The target was an SF0329 family protein from Clostridioides.

Target sequence: MVNKNGFFNEFDFYEAVNICLNISIEDAIKSYNILVKSLVMLDKRLGKRRLKNIYEDIEKENNLVKKFYNIRVESENMILKKNA

Starting antibody Fv, numbered sequentially along each chain: VH: EVQLQESGPSLVKPSQTLSLTCSVTGDSISNYYWSWIRKFPGNKLEYMGYIYSEESTKYHPSLKSRISITRDTSKNQYYLQLNSVTTEDTATYYCARGLGPYWGQGTSVTVSS VL: DIVLTQSPATLSVTPGDSVSLSCRASQSVRSFLHWYQQKSHESPRLLIKYAKILSSGIPSRFSGSGSGTDFTLSINSVETEDFGMYFCQQEYTPLATFGGGTKLEIK

Here is the predicted structure of the unmutated complex.
Amino acid sequence: MVNKNGFFNEFDFYEAVNICLNISIEDAIKSYNILVKSLVMLDKRLGKRRLKNIYEDIEKENNLVKKFYNIRVESENMILKKNA
Amino acid sequence: EVQLQESGPSLVKPSQTLSLTCSVTGDSISNYYWSWIRKFPGNKLEYMGYIYSEESTKYHPSLKSRISITRDTSKNQYYLQLNSVTTEDTATYYCARGLGPYWGQGTSVTVSS
Amino acid sequence: DIVLTQSPATLSVTPGDSVSLSCRASQSVRSFLHWYQQKSHESPRLLIKYAKILSSGIPSRFSGSGSGTDFTLSINSVETEDFGMYFCQQEYTPLATFGGGTKLEIK
């Protein structure tokens, strides 16, 4: 975790992990908690089809959420387009 | 330790714009969503809206035509602007990090002639 | 809009009693229901997140349960510091709404 200028403390991280463990993937994707939204992007239960389907929503999100999403998409070797 | 403090006028005339500032210390506002909540006389709470990023804000529908929430990450502040106020906007206004646990102490705003 | 109805409006108890507070939503909010405590002259304090996750720093005598439309906040062995207002809040829609509150007061 990074302190100052856009990072989370250790406490915020543990809270986000705890939330992710106690709510559904679909609820985590909809969460206002930036860390929860970011962490759920790395959850392998969130499959490639769902990752593609949320692409446009992610483009409007906080930069941290976008970073985690993009890391996941690259790790899965995906090519993304708007859903059509 | 994260601290939030509201600042702004305590008295505003009807039809004017209410402008409040939330100053945040101990954390950066760029990685969280940040909220404005108000409590009316009679203890009714209203979640006015929040800001995730400059392009990701959400507002209460009853306020959507006259509310704006913005931020300045270089000052670590975010702002409430409520246009065309009436006496029904008299309330205690709180800023908060997301759902808590960090809230400001609240600032009382009276809308009166 | 989703209406949250809290009951009872007032609950009078003696320290040491165990109590349950109800919050009912007009339509399903899934797990997106949170509980707040507010004492006189203080800011609201988040107690429970997502129906059942205890917020950090909150005593374990507080717990939450439910999903969908019916939610309960439980306090096991009420302490004198617990008296005050309790609000539920839904976050399922883009606009959060609050319940009308339950006042927990000393008998």

All structures and binding outcomes here were computed predictions, not measurements.

The first variant combined heavy-chain Tyr50→Arg with light-chain Tyr50→Leu/Glu91→Arg, and predicted binding was reduced relative to the starting design. Neither antibody could be placed reliably on the target, so no contacts explained the difference.

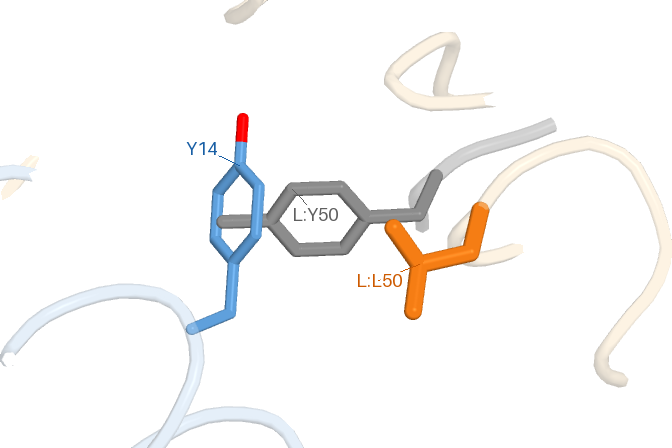
Light-chain Tyr50→Leu near target Tyr14, with the old binder overlaid on the new pose (old side chain gray, new one orange, target residues blue). Throughout, dashed lines are the polar contacts of just the one model drawn; the discussion ignores those that don't recur across predictions.

Heavy-chain Tyr52→Arg with light-chain Phe32→Thr/Ser56→Asp was less likely to bind than the starting design, by the model. Two aromatic loop residues were removed, but the pose was too uncertain to show whether that mattered.

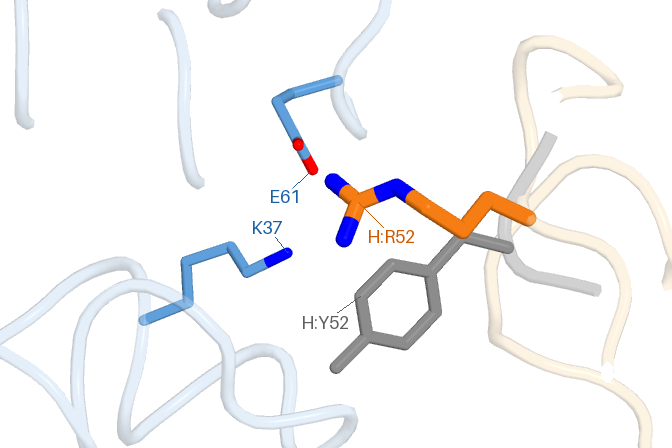
Heavy-chain Tyr52→Arg with target Lys37 and Glu61, the old binder overlaid on the new pose.

Heavy-chain Ser56→His, in CDR-H2, left predicted binding about the same. There was still no dependable binding mode, and the starting design was retained.

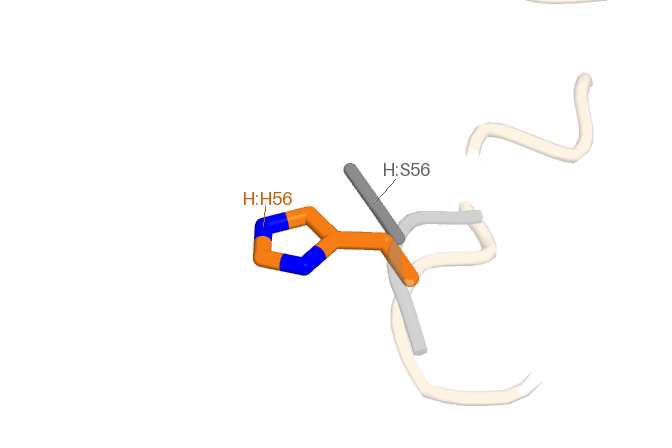
Heavy-chain Ser56→His, the old binder overlaid on the new pose, with no target residue near enough to draw.

Heavy-chain Gly98→Leu improved predicted binding and became the best design so far. The antibody now had a defined pose, with the new CDR-H3 leucine just reaching target Tyr32. That contact was light, so the leucine may have helped both by offering the ring a hydrophobic surface and by restricting a loop that glycine had left flexible.

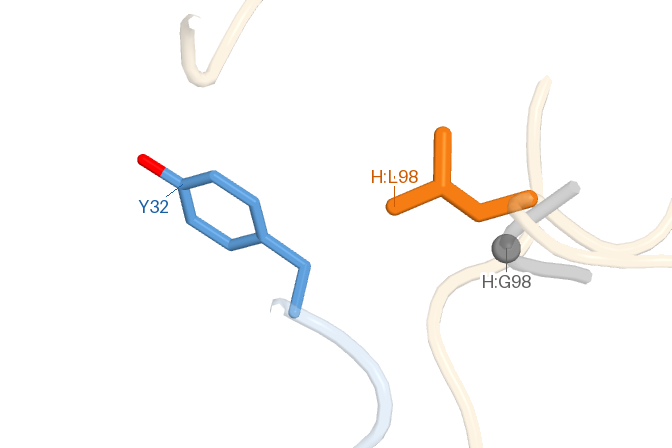
Heavy-chain Gly98→Leu beside target Tyr32.

Adding heavy-chain Asn31→Leu and light-chain Ile53→Ser/Pro94→Asn greatly reduced predicted binding. Heavy-chain Asn31 had hydrogen-bonded to the backbone of target Phe7 and rested against Phe7 and Phe8. Light-chain Ile53 had covered target Ile19 and Asn22, while light-chain Pro94 had grazed target Tyr32. The variant had no reliable pose. A leucine side chain cannot hydrogen-bond and serine offers little hydrophobic surface, so either could have contributed.

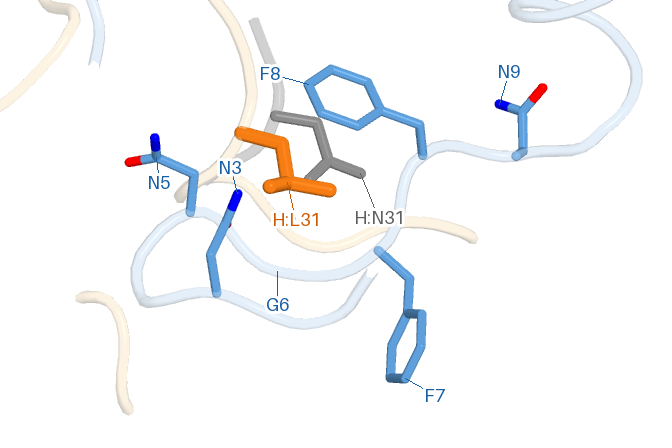
Heavy-chain Asn31→Leu near target Gly6, Phe7, Phe8 and Asn9, with the variant overlaid on the earlier pose.

With light-chain Lys49→Phe/Ile53→Leu, predicted binding was essentially unchanged, and the pair was not kept. Framework Lys49 had formed a salt bridge with target Glu15, whereas phenylalanine lay against Glu15 and Ile19. Leucine preserved the isoleucine's contacts with target Ile19 and Asn22. The ring's packing may have offset the lost charge pair.

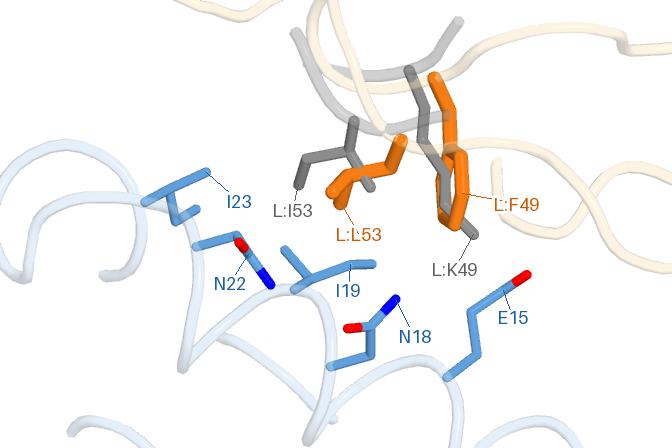
Light-chain Lys49→Phe/Ile53→Leu with target Glu15, Asn18, Ile19, Asn22 and Ile23.

Heavy-chain Gly26→Leu/Tyr33→Ile with light-chain Phe32→Tyr made the antibody far less likely to bind, by the model. Heavy-chain Gly26 had made no consistent contact, but heavy-chain Tyr33 had leaned on target Ile34, and light-chain Phe32 on target Asp27, Lys30 and Ser31. The pose became uncertain. Altering two contacting rings may have spoiled the fit, though an effect of the lost glycine on loop shape was also possible.

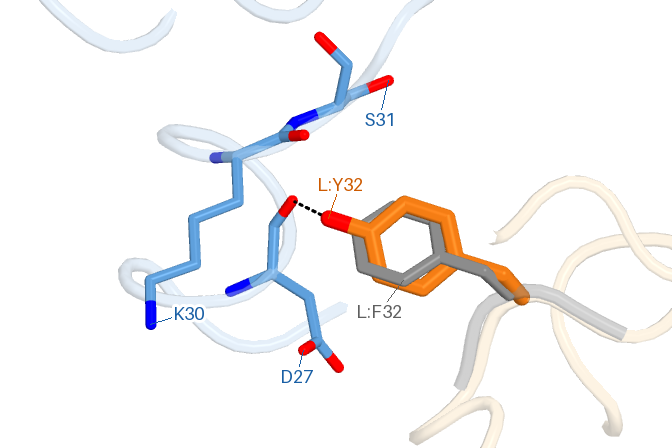
Light-chain Phe32→Tyr with target Asp27, Lys30 and Ser31.

Heavy-chain Asp27→Gly with light-chain Ser31→Thr made no appreciable difference to predicted binding and was not carried forward. Glycine removed a negative charge close to target Asp12, and neighboring heavy-chain Ser28 gained contact with target Gly6. In CDR-L1, threonine kept the serine's hydrogen bond to target Asp27, as might be expected of another small hydroxyl side chain.

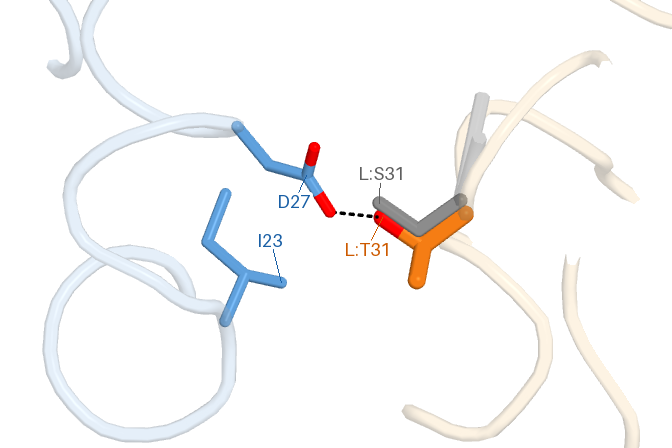
Light-chain Ser31→Thr with target Ile23 and Asp27.

Heavy-chain Ser53→Phe with light-chain Ser56→Arg was more likely to bind, by the model, and became the best design so far. Neither serine had engaged the target consistently. The CDR-H2 phenylalanine now met target Asn62, a contact that heavy-chain Tyr52 gave up, and the CDR-L2 arginine lay against target Phe11. Larger side chains apparently reached surfaces that serine could not, and arginine's flat, charged end suits an aromatic partner, but the two contributions were not separated.

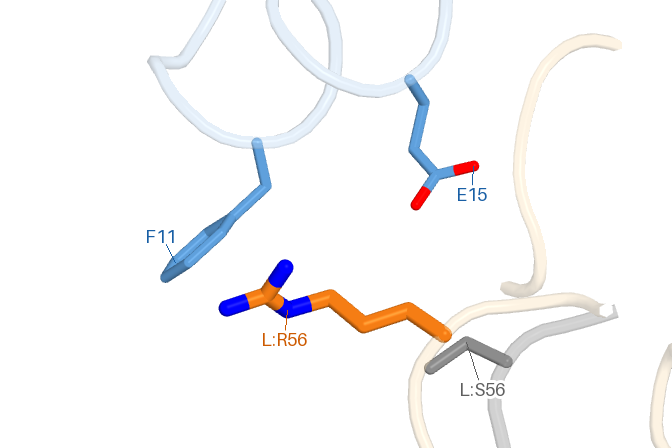
Light-chain Ser56→Arg with target Phe11 and Glu15.

Heavy-chain Leu99→Gly with light-chain Pro94→Lys/Ala96→Leu improved predicted binding, and all three substitutions were kept. Glycine gave up the CDR-H3 leucine's contact with target Asn33. In CDR-L3, Lys94 only brushed target Tyr32, as proline had, and Leu96 newly did the same. Elsewhere, heavy-chain Tyr50 gained packing and a hydrogen bond with target Tyr32, while light-chain Arg30 and Phe32 lost packing against target Asp27 and Ser31, respectively. The benefit may have come from the interface resettling around the target tyrosine.

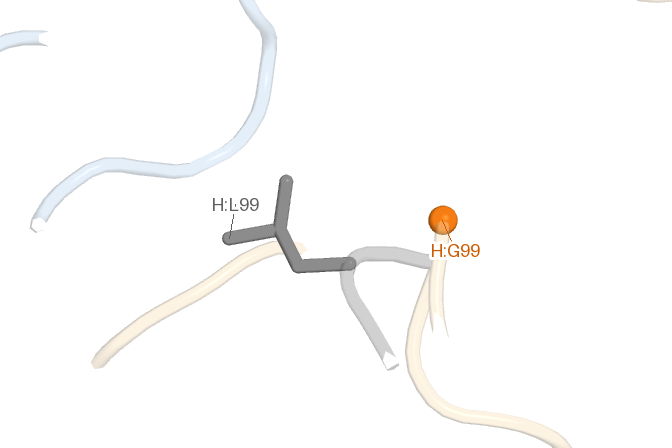
Heavy-chain Leu99→Gly, the old binder overlaid on the new pose, with no target residue near enough to draw.

Heavy-chain Phe53→Leu with light-chain Tyr92→Asp reduced predicted binding. In the best design so far, the phenylalanine spanned target Lys60, Glu61 and Asn62, but leucine reached only Asn62. Light-chain Tyr92 had lain against target Lys30 and hydrogen-bonded to it through its own backbone. Aspartate kept neither contact, despite its complementary charge. Light-chain Arg30 also ended up near the like-charged target Lys30, and heavy-chain Tyr50 lost its hydrogen bond to target Tyr32. Broad aromatic surfaces seemed to suit one or both sites better.

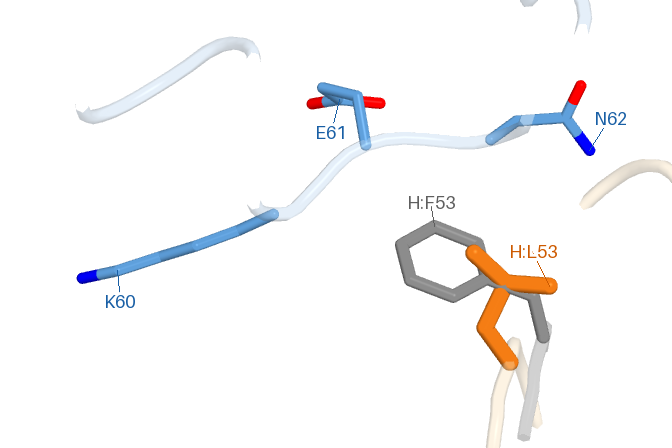
Heavy-chain Phe53→Leu with target Lys60, Glu61 and Asn62.

After light-chain Arg30→Pro/Ser31→Gln, predicted binding fell sharply. These CDR-L1 residues had held target Asp27 through a salt bridge from arginine and a hydrogen bond from serine. Proline merely grazed that aspartate, and glutamine only skimmed it and target Asn22, Ile23 and Ser24. Heavy-chain Tyr33 replaced heavy-chain Tyr32 against target Ile34, and heavy-chain Tyr50 lost its packing with target Tyr32. Depriving the carboxylate of both polar partners was the likeliest cause.

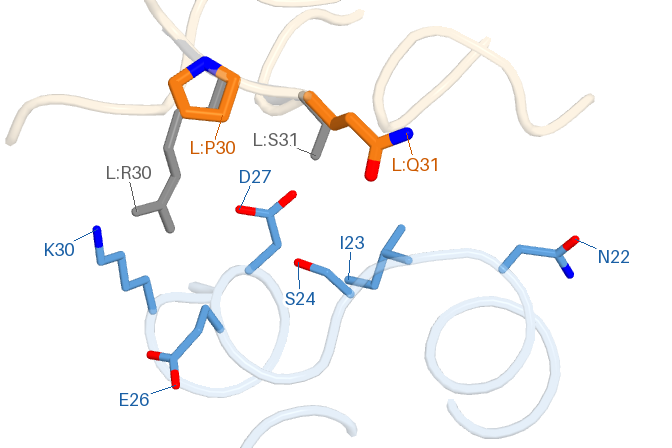
Light-chain Arg30→Pro/Ser31→Gln with target Asn22, Ile23, Ser24, Glu26, Asp27 and Lys30.

Heavy-chain Asp27→Val/Tyr33→Trp/Pro101→Lys was less likely to bind, by the model. Valine removed the like charge near target Asp12 but scarcely reached target Phe7. Tryptophan met target Tyr32 as tyrosine had, and lysine made only glancing contact with target Glu15. Meanwhile, heavy-chain Tyr32 shifted its packing from target Ile34 to Asp12, and heavy-chain Tyr50 let go of target Tyr32. The marginal new contacts probably did not compensate for this rearrangement.

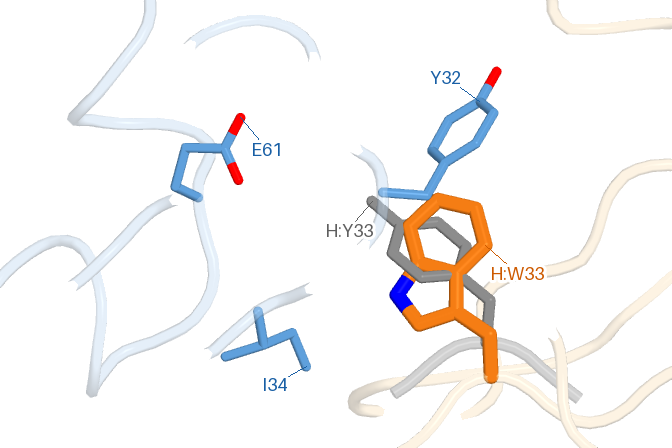
Heavy-chain Tyr33→Trp with target Tyr32, Ile34 and Glu61.

On its own, heavy-chain Pro101→Phe reduced predicted binding. Neither residue made a lasting target contact, yet the interface changed. Heavy-chain Tyr52 gained contacts with target Ile34 and Glu61, and the backbone of heavy-chain Gly99 hydrogen-bonded to target Asn33. Heavy-chain Tyr50 lost its hold on target Tyr32, as did light-chain Ile53 on target Ile19. The proline may have acted indirectly by shaping CDR-H3, which would also fit the variant with lysine here.

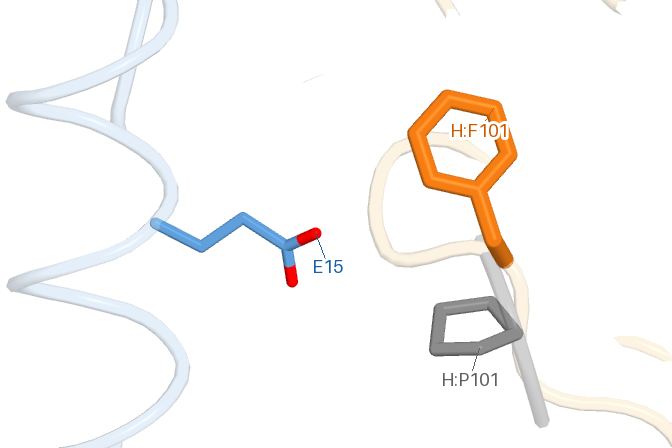
Heavy-chain Pro101→Phe with target Glu15.

Heavy-chain Lys58→Tyr with light-chain Glu91→Asp improved predicted binding, giving a new best design so far. Heavy-chain position 58 had no consistent target contact before or after. In CDR-L3, aspartate sat against target Tyr32 as glutamate had, while heavy-chain Tyr50 lost its packing with that ring. The shorter acid may have fitted more comfortably, but the contacts did not explain the gain.

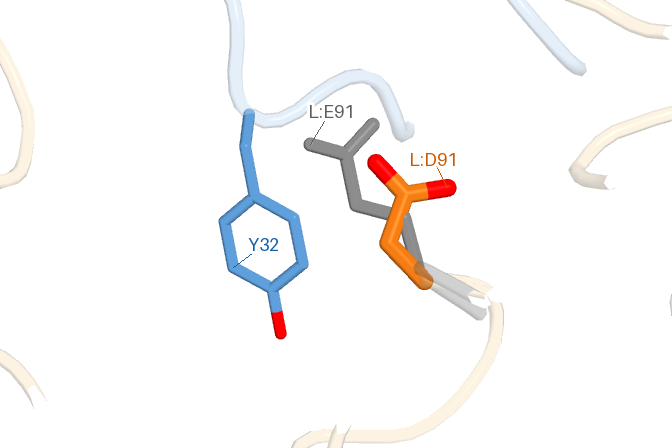
Light-chain Glu91→Asp beside target Tyr32.

Heavy-chain Phe53→Arg with light-chain Tyr50→Trp lowered the modelled likelihood of binding. Arginine lost the phenylalanine's contacts with target Glu61 and Asn62, although heavy-chain Tyr52 picked up Asn62. In CDR-L2, tryptophan still covered target Ile19 and Ile23 and extended to Asp27 and Ser31, but lacked the tyrosine's hydrogen bond to target Ser31. Light-chain Ser31 also lost its hydrogen bond to target Asp27, light-chain Asp91 left target Tyr32, and heavy-chain Tyr32 left target Ile34. The bulkier ring may have displaced its neighbors, compounding the loss in CDR-H2.

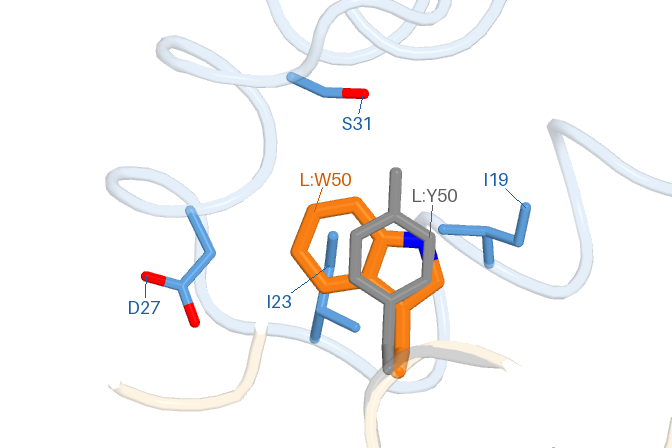
Light-chain Tyr50→Trp with target Ile19, Ile23, Asp27 and Ser31.

With heavy-chain Leu98→Phe and light-chain Ser31→Pro/Thr93→Lys, predicted binding was reduced. Phenylalanine rested on target Tyr32 as leucine had, and lysine, like threonine, hardly reached it. Proline touched target Asp27 but could not donate the serine's hydrogen bond. Light-chain Phe32 gained contact with target Ser31, but light-chain Tyr92 lost its backbone hydrogen bond to target Lys30. Light-chain Asp91 and heavy-chain Tyr32 again parted from target Tyr32 and Ile34, respectively. The lost hydrogen bonds were a plausible cause, though no substitution was isolated.

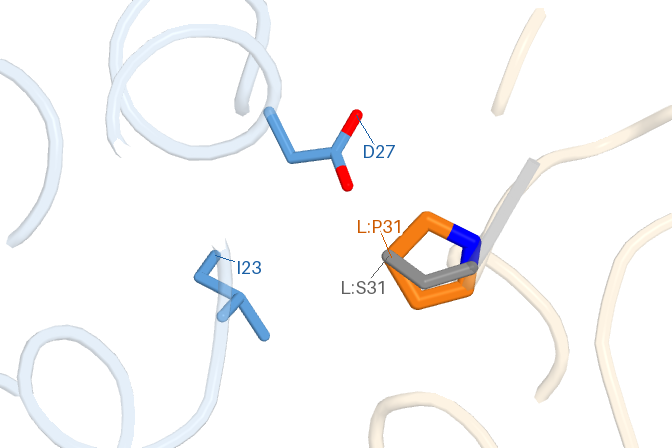
Light-chain Ser31→Pro with target Ile23 and Asp27.

The best design overall carried heavy-chain Ser53→Phe/Lys58→Tyr/Gly98→Leu/Leu99→Gly and light-chain Ser56→Arg/Glu91→Asp/Pro94→Lys/Ala96→Leu. By the model, it was far more likely to bind than the starting antibody, and its interface was confidently predicted.

Final sequence: VH: EVQLQESGPSLVKPSQTLSLTCSVTGDSISNYYWSWIRKFPGNKLEYMGYIYFEESTYYHPSLKSRISITRDTSKNQYYLQLNSVTTEDTATYYCARLGGPYWGQGTSVTVSS VL: DIVLTQSPATLSVTPGDSVSLSCRASQSVRSFLHWYQQKSHESPRLLIKYAKILSRGIPSRFSGSGSGTDFTLSINSVETEDFGMYFCQQDYTKLLTFGGGTKLEIK

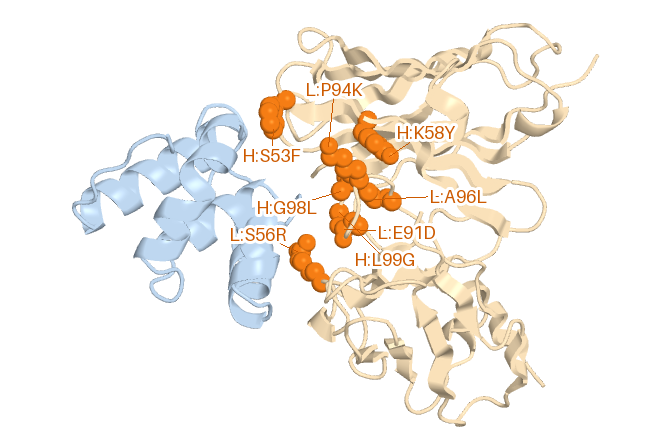
The whole final complex, with the target pale blue, the binder pale orange and the side chains that differ from the start as orange spheres.

Overall, the predictions favored polar partners for the target's acidic residues. The clearest case was target Asp27, held by a positive charge at light-chain position 30 and a small hydroxyl side chain, serine or threonine, at 31. Heavy-chain Arg97 and Tyr32 served target Asp12 similarly, while the salt bridge from light-chain Lys49 to target Glu15 appeared exchangeable for aromatic packing.

Around these, the favored design set hydrophobic and aromatic side chains against the target's helices. Light-chain Tyr50 and an isoleucine or leucine at light-chain position 53 covered target Ile19 and its neighbors, and light-chain Phe32 and Tyr92 met target Lys30. Target Tyr32 was contacted by light-chain Asp91, heavy-chain Tyr33 and heavy-chain Leu98, the only substitution shown to improve predicted binding alone. Heavy-chain Phe53 and light-chain Arg56 added contacts with the target's Glu61–Asn62 loop and Phe11, respectively.

The predictions disfavored replacing heavy-chain Pro101 and, on the evidence of combined substitutions, removing the polar partners of target Asp27 or exchanging the contacting aromatic residues, even for larger rings.